Client: An arginine on one of the target's helices sits among several light-chain residues of my antibody Fv. The target is an NAD(P)-binding domain-containing protein: MKKIALFGATGQTGQKFLEAALAKGYSVKALVRDARKLPQASDRLEIIQGDVLTAKDVEETIKGTDVVVSLFGHVKGSPAWLQTNGTRNIVSAMNRQQVERIISLSGGGLPYPDKDRPKLADHLIRTIMKLAVPKILNDAIAHADVLKSSSVTWVIVRAPRLTNGPAKGNYRVGWVGVHASTTISRADLAHFLLRQVEEQQFNFQMPFVSY

My starting design is: VH: EVQLVQSGPELKKPGASVKVSCKASGYTFTDHRINWVRQAPGQGLEWMGWIQTGNGKPTYADDFKGRFVFSLDTSVSTAYLQISSLKAEDTAVYYCERKGRNNNWGQGTLVTVSS VL: DIQVTQSPSSLSASVGDRVTITCITSTDIGESINWYQQKPGKVPKLLISGADILKPGVPSRFSGSGSGTDFTLTISSLQPEDVATYYCLQMKGRKYTFGQGTKVEIK

Structure prediction before any mutation:
Amino acid sequence: MKKIALFGATGQTGQKFLEAALAKGYSVKALVRDARKLPQASDRLEIIQGDVLTAKDVEETIKGTDVVVSLFGHVKGSPAWLQTNGTRNIVSAMNRQQVERIISLSGGGLPYPDKDRPKLADHLIRTIMKLAVPKILNDAIAHADVLKSSSVTWVIVRAPRLTNGPAKGNYRVGWVGVHASTTISRADLAHFLLRQVEEQQFNFQMPFVSY
Amino acid sequence: EVQLVQSGPELKKPGASVKVSCKASGYTFTDHRINWVRQAPGQGLEWMGWIQTGNGKPTYADDFKGRFVFSLDTSVSTAYLQISSLKAEDTAVYYCERKGRNNNWGQGTLVTVSS
Amino acid sequence: DIQVTQSPSSLSASVGDRVTITCITSTDIGESINWYQQKPGKVPKLLISGADILKPGVPSRFSGSGSGTDFTLTISSLQPEDVATYYCLQMKGRKYTFGQGTKVEIK
């Protein structure tokens, strides 16, 4: 089984991912700011207490792993370029530790013009995001540019509005405006993210996952 | 144990083609890209490019766009380098290399292009 | 494209000498550089990844340093078995570049 370096484990999607990965037999090294927020105990879970913005902490988390899963995002009080600067640290550590592959999480506001066929509602949502949360949108775009300009093999999974409902076990994988809808549960999103640990078909692509 | 085993030496005339194989074992082939590196006699190492083994997508260094083609057969865990319209300056040892936590090189394949 | 200038092209030193090899890149690559050793007639061997991470089985007399554009491989006390050509490899972005190589010989 692959060993996963996990960033964002204490987030709602991150906790669902961690639970699913451990249940499936993966070993996980998780970087967390506050270890008390992770209730899981497992011989296959190693917790690194630290900050994604501290290069040394990121390097320790990635050392000895096979694949990176990056699920951290903005919370109240977070720095403006959190995802971008954290992703720079991650890519640097991946190169130094010879880890080739990263699965990163973003949202439908992040464009993928090669495949996206946005409808009127999608354009409206993106316009609203540009006006209401420009710092978050700009950070997501810059973070994608860090991955695209790097030597790592990347996948950027995008999701619409996240719900806390149970896993339905059935969801669509497409692009914005293509085989897509407006919601997905965090449980089903985590399931798709875990699939990307083994599946290679979306390398250098930005799939959109929804109901 | 990770191994990359390359096909044997080739002696070719100018204008011919050659296909070098690199068979991987000891790991999941599709988990790691394969790099190709050239070393002409008495010269340094030149990075030619890589191929993503999970999707077959190549990236070539600028000097190697055109006559040099990377390909795969994932059913036998093998990467290929094909060189068409061979020239004398293509005479070199060609290495395959896997990146990852451990760094492994094939033994090299000497391609000699001579009238 | 990122240019890599490796120096010197060759050097000759005595057993026990401190040897320094440099690579300078045309743009900031952070620490995205590897160092390789190639002994005569052998395949290249990775010595150092990420500018300064010594690989398992590599003697502790080898070290790497640098960040940004200036990088150094040091052999603290040259041994006869260190006769080889040394290469740096920059790995910033999707196109890699080897340095020209440094041939190390014993006087």

Consultant: That is Arg96, which forms salt bridges with L:Glu31 and L:Asp52. H: and L: mark the heavy and light chains, target residues have no prefix, and numbering is sequential along each chain. Every structure and binding effect here comes from computation, not experiment. Each design is compared with the best so far, the template.

Client: H:Lys99 grazes Gln98 and Glu100, while L:Ser49 hydrogen-bonds to the Arg96 backbone and rests against Gln98. In which direction does H:Lys99→Arg + L:Ser49→Asn push binding?

Consultant: Downward, by the prediction. Both new residues keep the old contacts, so the contacts do not explain the decline.

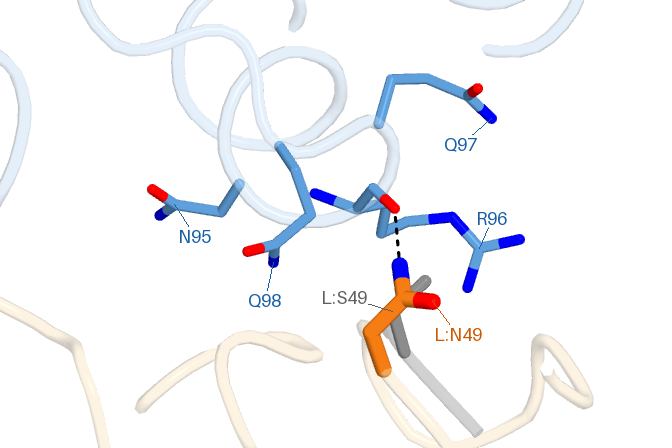
L:Ser49→Asn near Arg96 and Gln98, with the old side chain gray, the new one orange and target residues blue. In every panel, a dashed line is a polar contact in that particular model; the discussion ignores those that don't recur across predictions.

Client: H:Arg33 hydrogen-bonds to Glu100, Thr153 and the Ser151 backbone, and L:Arg94 lies against Phe204. If we swap in H:Arg33→Lys + L:Arg94→Ser, does the binder hold on any differently?

Consultant: Yes, it is predicted to lose much of its hold, and no reliable pose emerges. Lysine keeps the charge but may not bridge the same partners as arginine's broad guanidinium group. Losing L:Arg94 could also contribute.

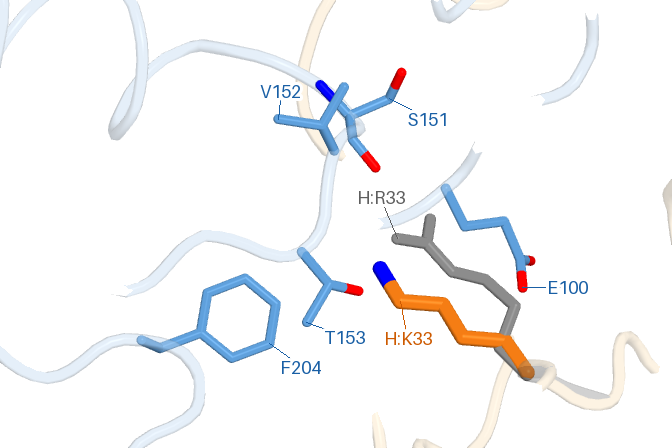
H:Arg33→Lys overlaid on the template's pose, near Glu100, Ser151 and Thr153.

Client: H:Trp50 packs against Ser151. What's the binding outcome of H:Trp50→Arg + L:Arg94→Gly, which also changes that neighbor of Phe204?

Consultant: A large predicted reduction, with the pose left uncertain. Trading an aromatic ring for a charge may spoil the packing, and glycine offers Phe204 no side chain. Either could be responsible.

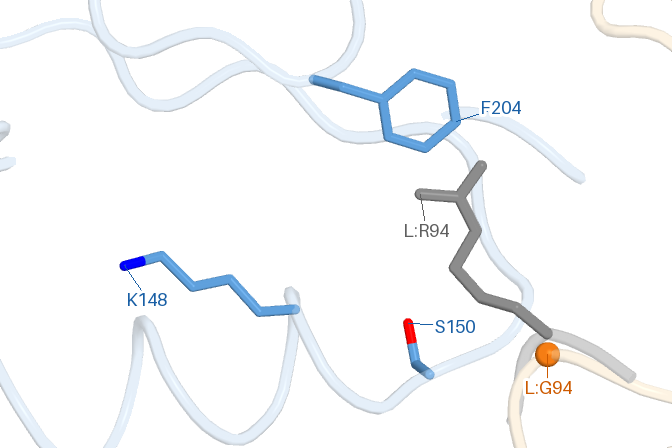
L:Arg94→Gly near Lys148, Ser150 and Phe204.

Client: H:His32 just brushes Glu100, beside the hydrogen bonds of H:Arg33. Which way does H:His32→Phe + H:Arg33→Met push binding?

Consultant: Sharply downward in the model, again without a dependable pose. Neither new side chain can donate a hydrogen bond, which probably suits this polar patch poorly.

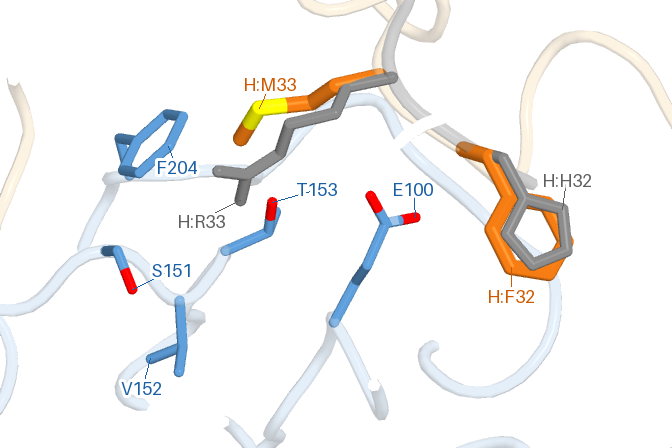
H:His32→Phe + H:Arg33→Met overlaid on the template's pose, near Glu100, Ser151 and Thr153.

Client: H:Gln52 leans on Phe204, and L:Lys92 has no lasting contact. Does H:Gln52→Asn + L:Lys92→Phe change the hold?

Consultant: Yes, it is predicted to hold on far better, and this becomes the template. H:Asn52 stays against Phe204 and adds hydrogen bonds to Thr153 and Asn203, while L:Phe92 skims Asn95 and Ser149 through Ser151.

Nearby, H:Asn55 bonds to the Asn203 backbone, H:Trp50 meets Phe204 and H:His32 settles against Glu100, though L:Ser49 loses its bond to Arg96. The shorter amide seems better placed for hydrogen bonding, but the two replacements share the credit.

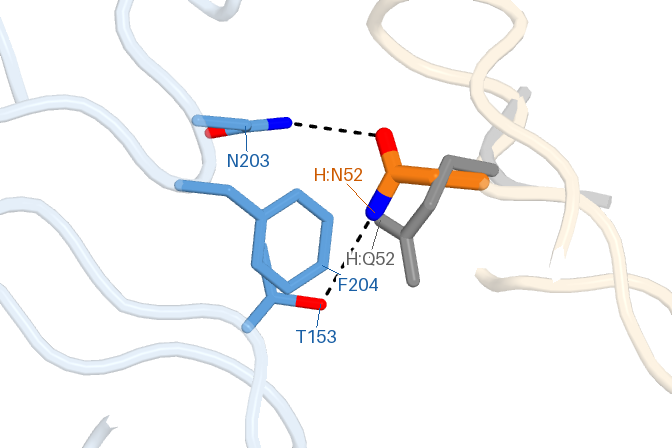
H:Gln52→Asn near Thr153, Asn203 and Phe204.

Client: Given those H:Asn52 contacts and the salt bridge from L:Asp52 to Arg96, what's the outcome of H:Asn52→Tyr + L:Asp52→Leu?

Consultant: A steep drop in predicted binding, with no trustworthy pose. Tyrosine may be too bulky where the small amide fits, and leucine cannot balance the charge of Arg96.

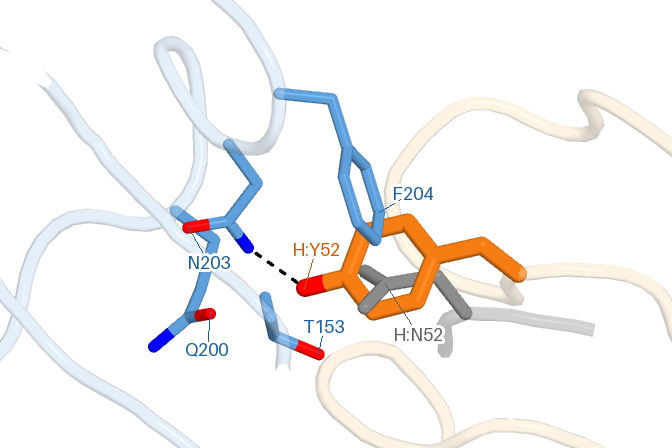
H:Asn52→Tyr near Thr153, Asn203 and Phe204.

Client: L:Ser32 nestles against Asn95 and hydrogen-bonds to it, and L:Tyr96 contacts Ser151. In which direction does L:Ser32→Tyr + L:Tyr96→Ile move binding?

Consultant: Far downward, as computed. L:Tyr32 packs against Ser92 and Asn95 without the hydrogen bond, and L:Ile96 makes no steady contact. L:Ser49 regains its bond, but L:Met91 loses its backbone bond to Ser151 and L:Glu31 stops packing against Arg96. A large ring replacing serine may unsettle the neighboring loops, although the isoleucine could matter too.

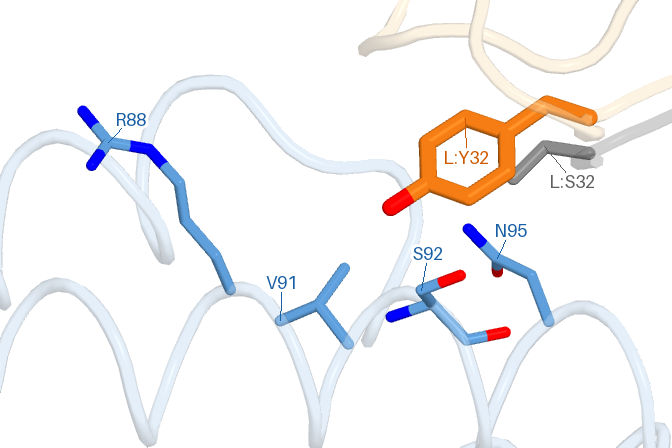
L:Ser32→Tyr near Ser92 and Asn95.

Client: In the template, the L:Met91 backbone bonds to Ser151, which L:Tyr96 also touches. If we swap in L:Met91→Leu + L:Tyr96→Leu, is the hold any different?

Consultant: Yes, the modelled hold improves, and both replacements enter the template. L:Leu91 keeps the Ser151 bond, adds a backbone bond to Asn95 and packs against it. L:Ser49 again engages Arg96 and Gln98, while L:Leu96 only grazes Ser151. The branched side chain at L:91 may seat the loop better, and the ring at L:96 is evidently dispensable in this combination.

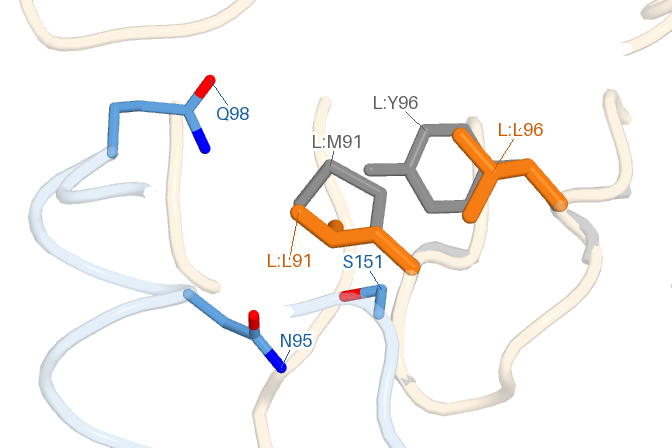
L:Met91→Leu + L:Tyr96→Leu near Asn95, Gln98 and Ser151.

Client: H:Thr30 lightly touches Gln200, and L:Arg94 now pairs backbone to backbone with Ser149. What's the binding outcome of H:Thr30→Ala + L:Arg94→Asp?

Consultant: A large computed reduction. Both contacts survive, but H:Arg33 loses its backbone bond to Glu100. The charge reversal is a suspect, though the local contacts offer no clear explanation.

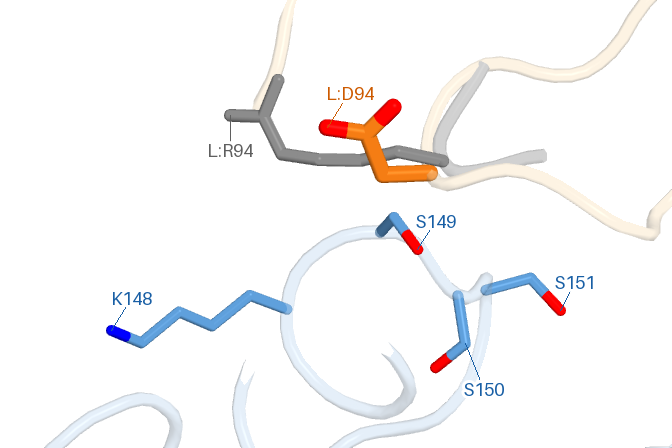
L:Arg94→Asp near Lys148, Ser149 and Ser151.

Client: H:Asn55 bonds to the Asn203 backbone, and the L:Gly50 backbone bonds to Arg96. Where does H:Asn55→Tyr + L:Gly50→Ala send binding?

Consultant: Strongly downward in the prediction, with no convincing pose. Tyrosine removes the bonding amide, and even alanine's methyl group may crowd the close approach to Arg96. Their effects cannot be separated.

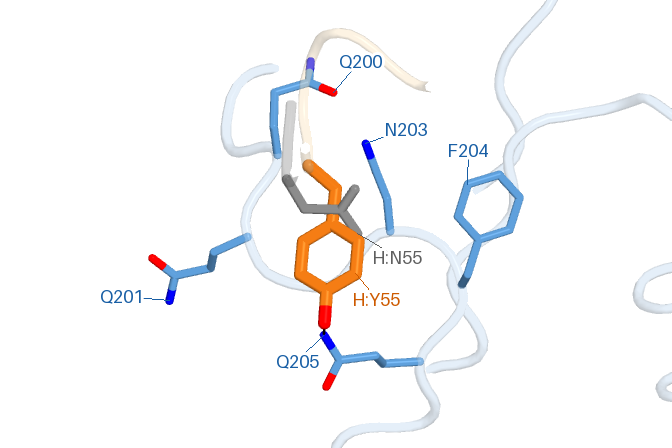
H:Asn55→Tyr near Gln200, Asn203 and Phe204.

Client: H:Trp50 and H:Asn52 both lie against Phe204, and the asparagine also bonds to Asn203. Does H:Trp50→Gly + H:Asn52→Arg alter the hold?

Consultant: Yes, it is expected to be much weaker, and the pose is unresolved. Glycine probably leaves a hollow, while arginine puts a long, charged side chain where a compact one fits.

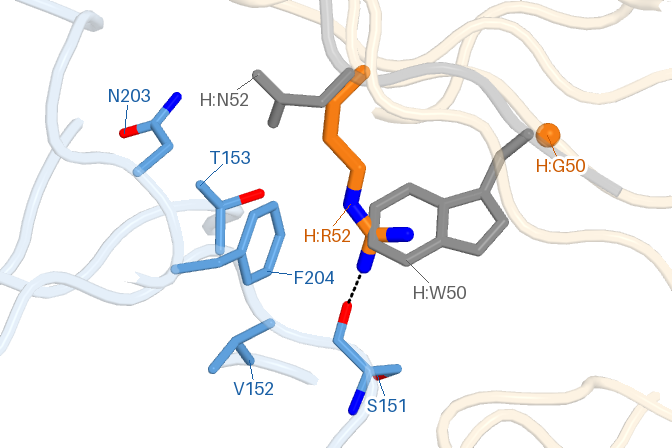
H:Trp50→Gly + H:Asn52→Arg near Thr153, Asn203 and Phe204.

Client: With H:Trp50 still on Phe204 and L:Phe92 skimming Asn95 and the nearby serines, what comes of H:Trp50→Leu + L:Phe92→Tyr?

Consultant: No meaningful shift in predicted binding, so the template stays. H:Leu50 has no steady contact, while L:Tyr92 forms a backbone-to-backbone bond with Ser151. That gain may offset a loss, or a sizable hydrophobic residue may suffice at H:50, which would fit the poor designs containing arginine or glycine there.

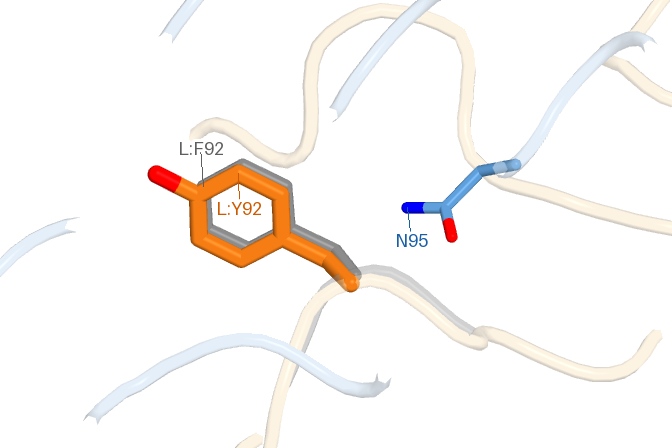
L:Phe92→Tyr near Asn95.

Client: H:Lys57 hardly reaches Phe204. L:Leu91 packs against Asn95, and its backbone bonds to Asn95 and Ser151. In which direction does H:Lys57→Ile + L:Leu91→Ile push binding?

Consultant: Upward, according to the model, giving a new template. H:Ile57 packs against Phe204, and L:Ile91 keeps the leucine's contacts. A hydrophobic partner for the aromatic ring is the likelier reason, though neither replacement appears alone.

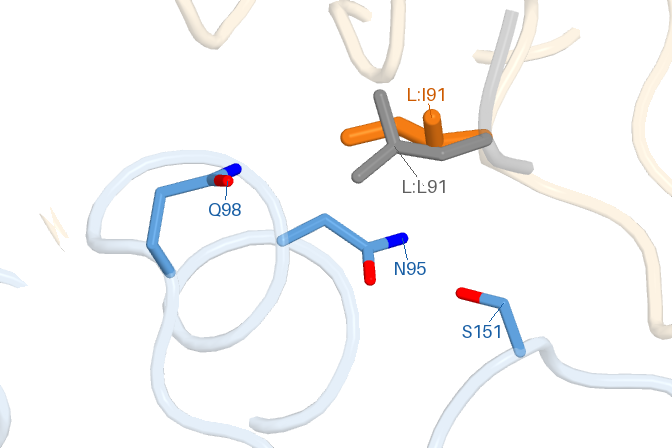
L:Leu91→Ile near Asn95, Gln98 and Ser151.

Client: H:His32 now both packs against and hydrogen-bonds to Glu100, and H:Asn55 still bonds to the Asn203 backbone. If we swap in H:His32→Tyr + H:Asn55→Ser, does the hold change?

Consultant: Yes, it loosens in the prediction. H:Tyr32 only brushes Asp66 and Glu100, and H:Ser55 merely skirts Gln200, Asn203 and Phe204. H:Arg33 gains packing against Glu100, apparently too little to repay the lost hydrogen bonds. Both new residues are polar, so reach and geometry probably matter.

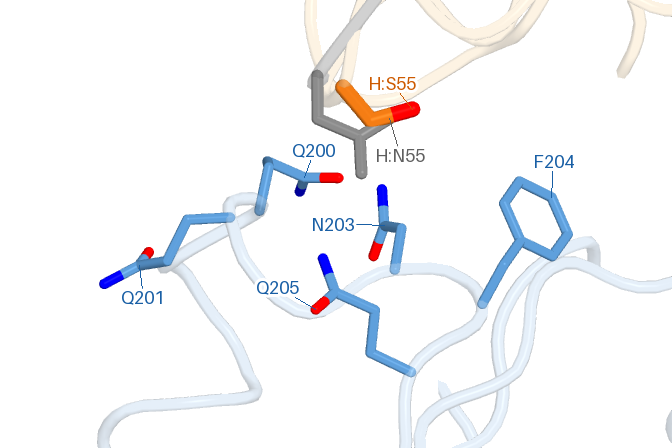
H:Asn55→Ser near Gln200, Asn203 and Phe204.

Client: Which design is best overall?

Consultant: The one carrying H:Gln52→Asn + H:Lys57→Ile + L:Met91→Ile + L:Lys92→Phe + L:Tyr96→Leu. It is predicted to bind far better than the starting design, with a confidently modelled interface: VH: EVQLVQSGPELKKPGASVKVSCKASGYTFTDHRINWVRQAPGQGLEWMGWINTGNGIPTYADDFKGRFVFSLDTSVSTAYLQISSLKAEDTAVYYCERKGRNNNWGQGTLVTVSS VL: DIQVTQSPSSLSASVGDRVTITCITSTDIGESINWYQQKPGKVPKLLISGADILKPGVPSRFSGSGSGTDFTLTISSLQPEDVATYYCLQIFGRKLTFGQGTKVEIK

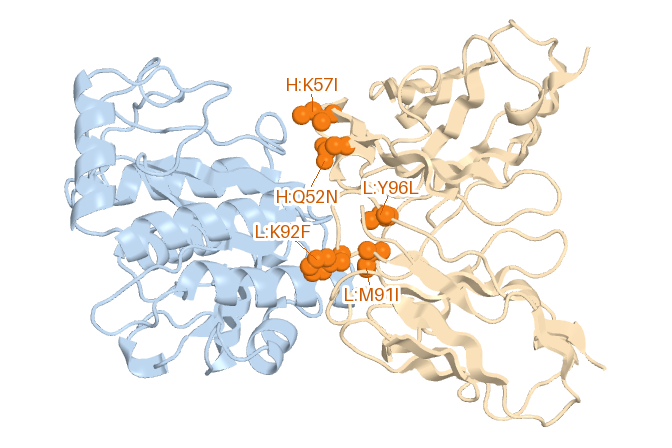
The final complex, with the target pale blue, the binder pale orange and side chains that differ from the start as orange spheres.

Client: What does this target want from a binder?

Consultant: Around Asn95 and Arg96, the predictions favor a close fit: small residues at L:Ser32, L:Ser49 and L:Gly50, an acid at L:Asp52, and a branched hydrophobic residue at L:91 whose backbone bonds to Asn95 and Ser151. Across Glu100, Ser151 and Thr153, they favor the hydrogen bonding of H:His32 and H:Arg33.

At Asn203 and Phe204, they favor short amides at H:Asn52 and H:Asn55, flanked by hydrophobic residues at H:50 and H:57. An aromatic ring suits L:92, and the salt bridge from H:Asp31 to Lys2 persists, though no design probes it.

They argue against bulky residues at H:52, H:55 or L:32, glycine or arginine at H:50, and replacing H:Arg33 or L:Arg94. Since every design changes two residues at once, each single-position preference remains an inference.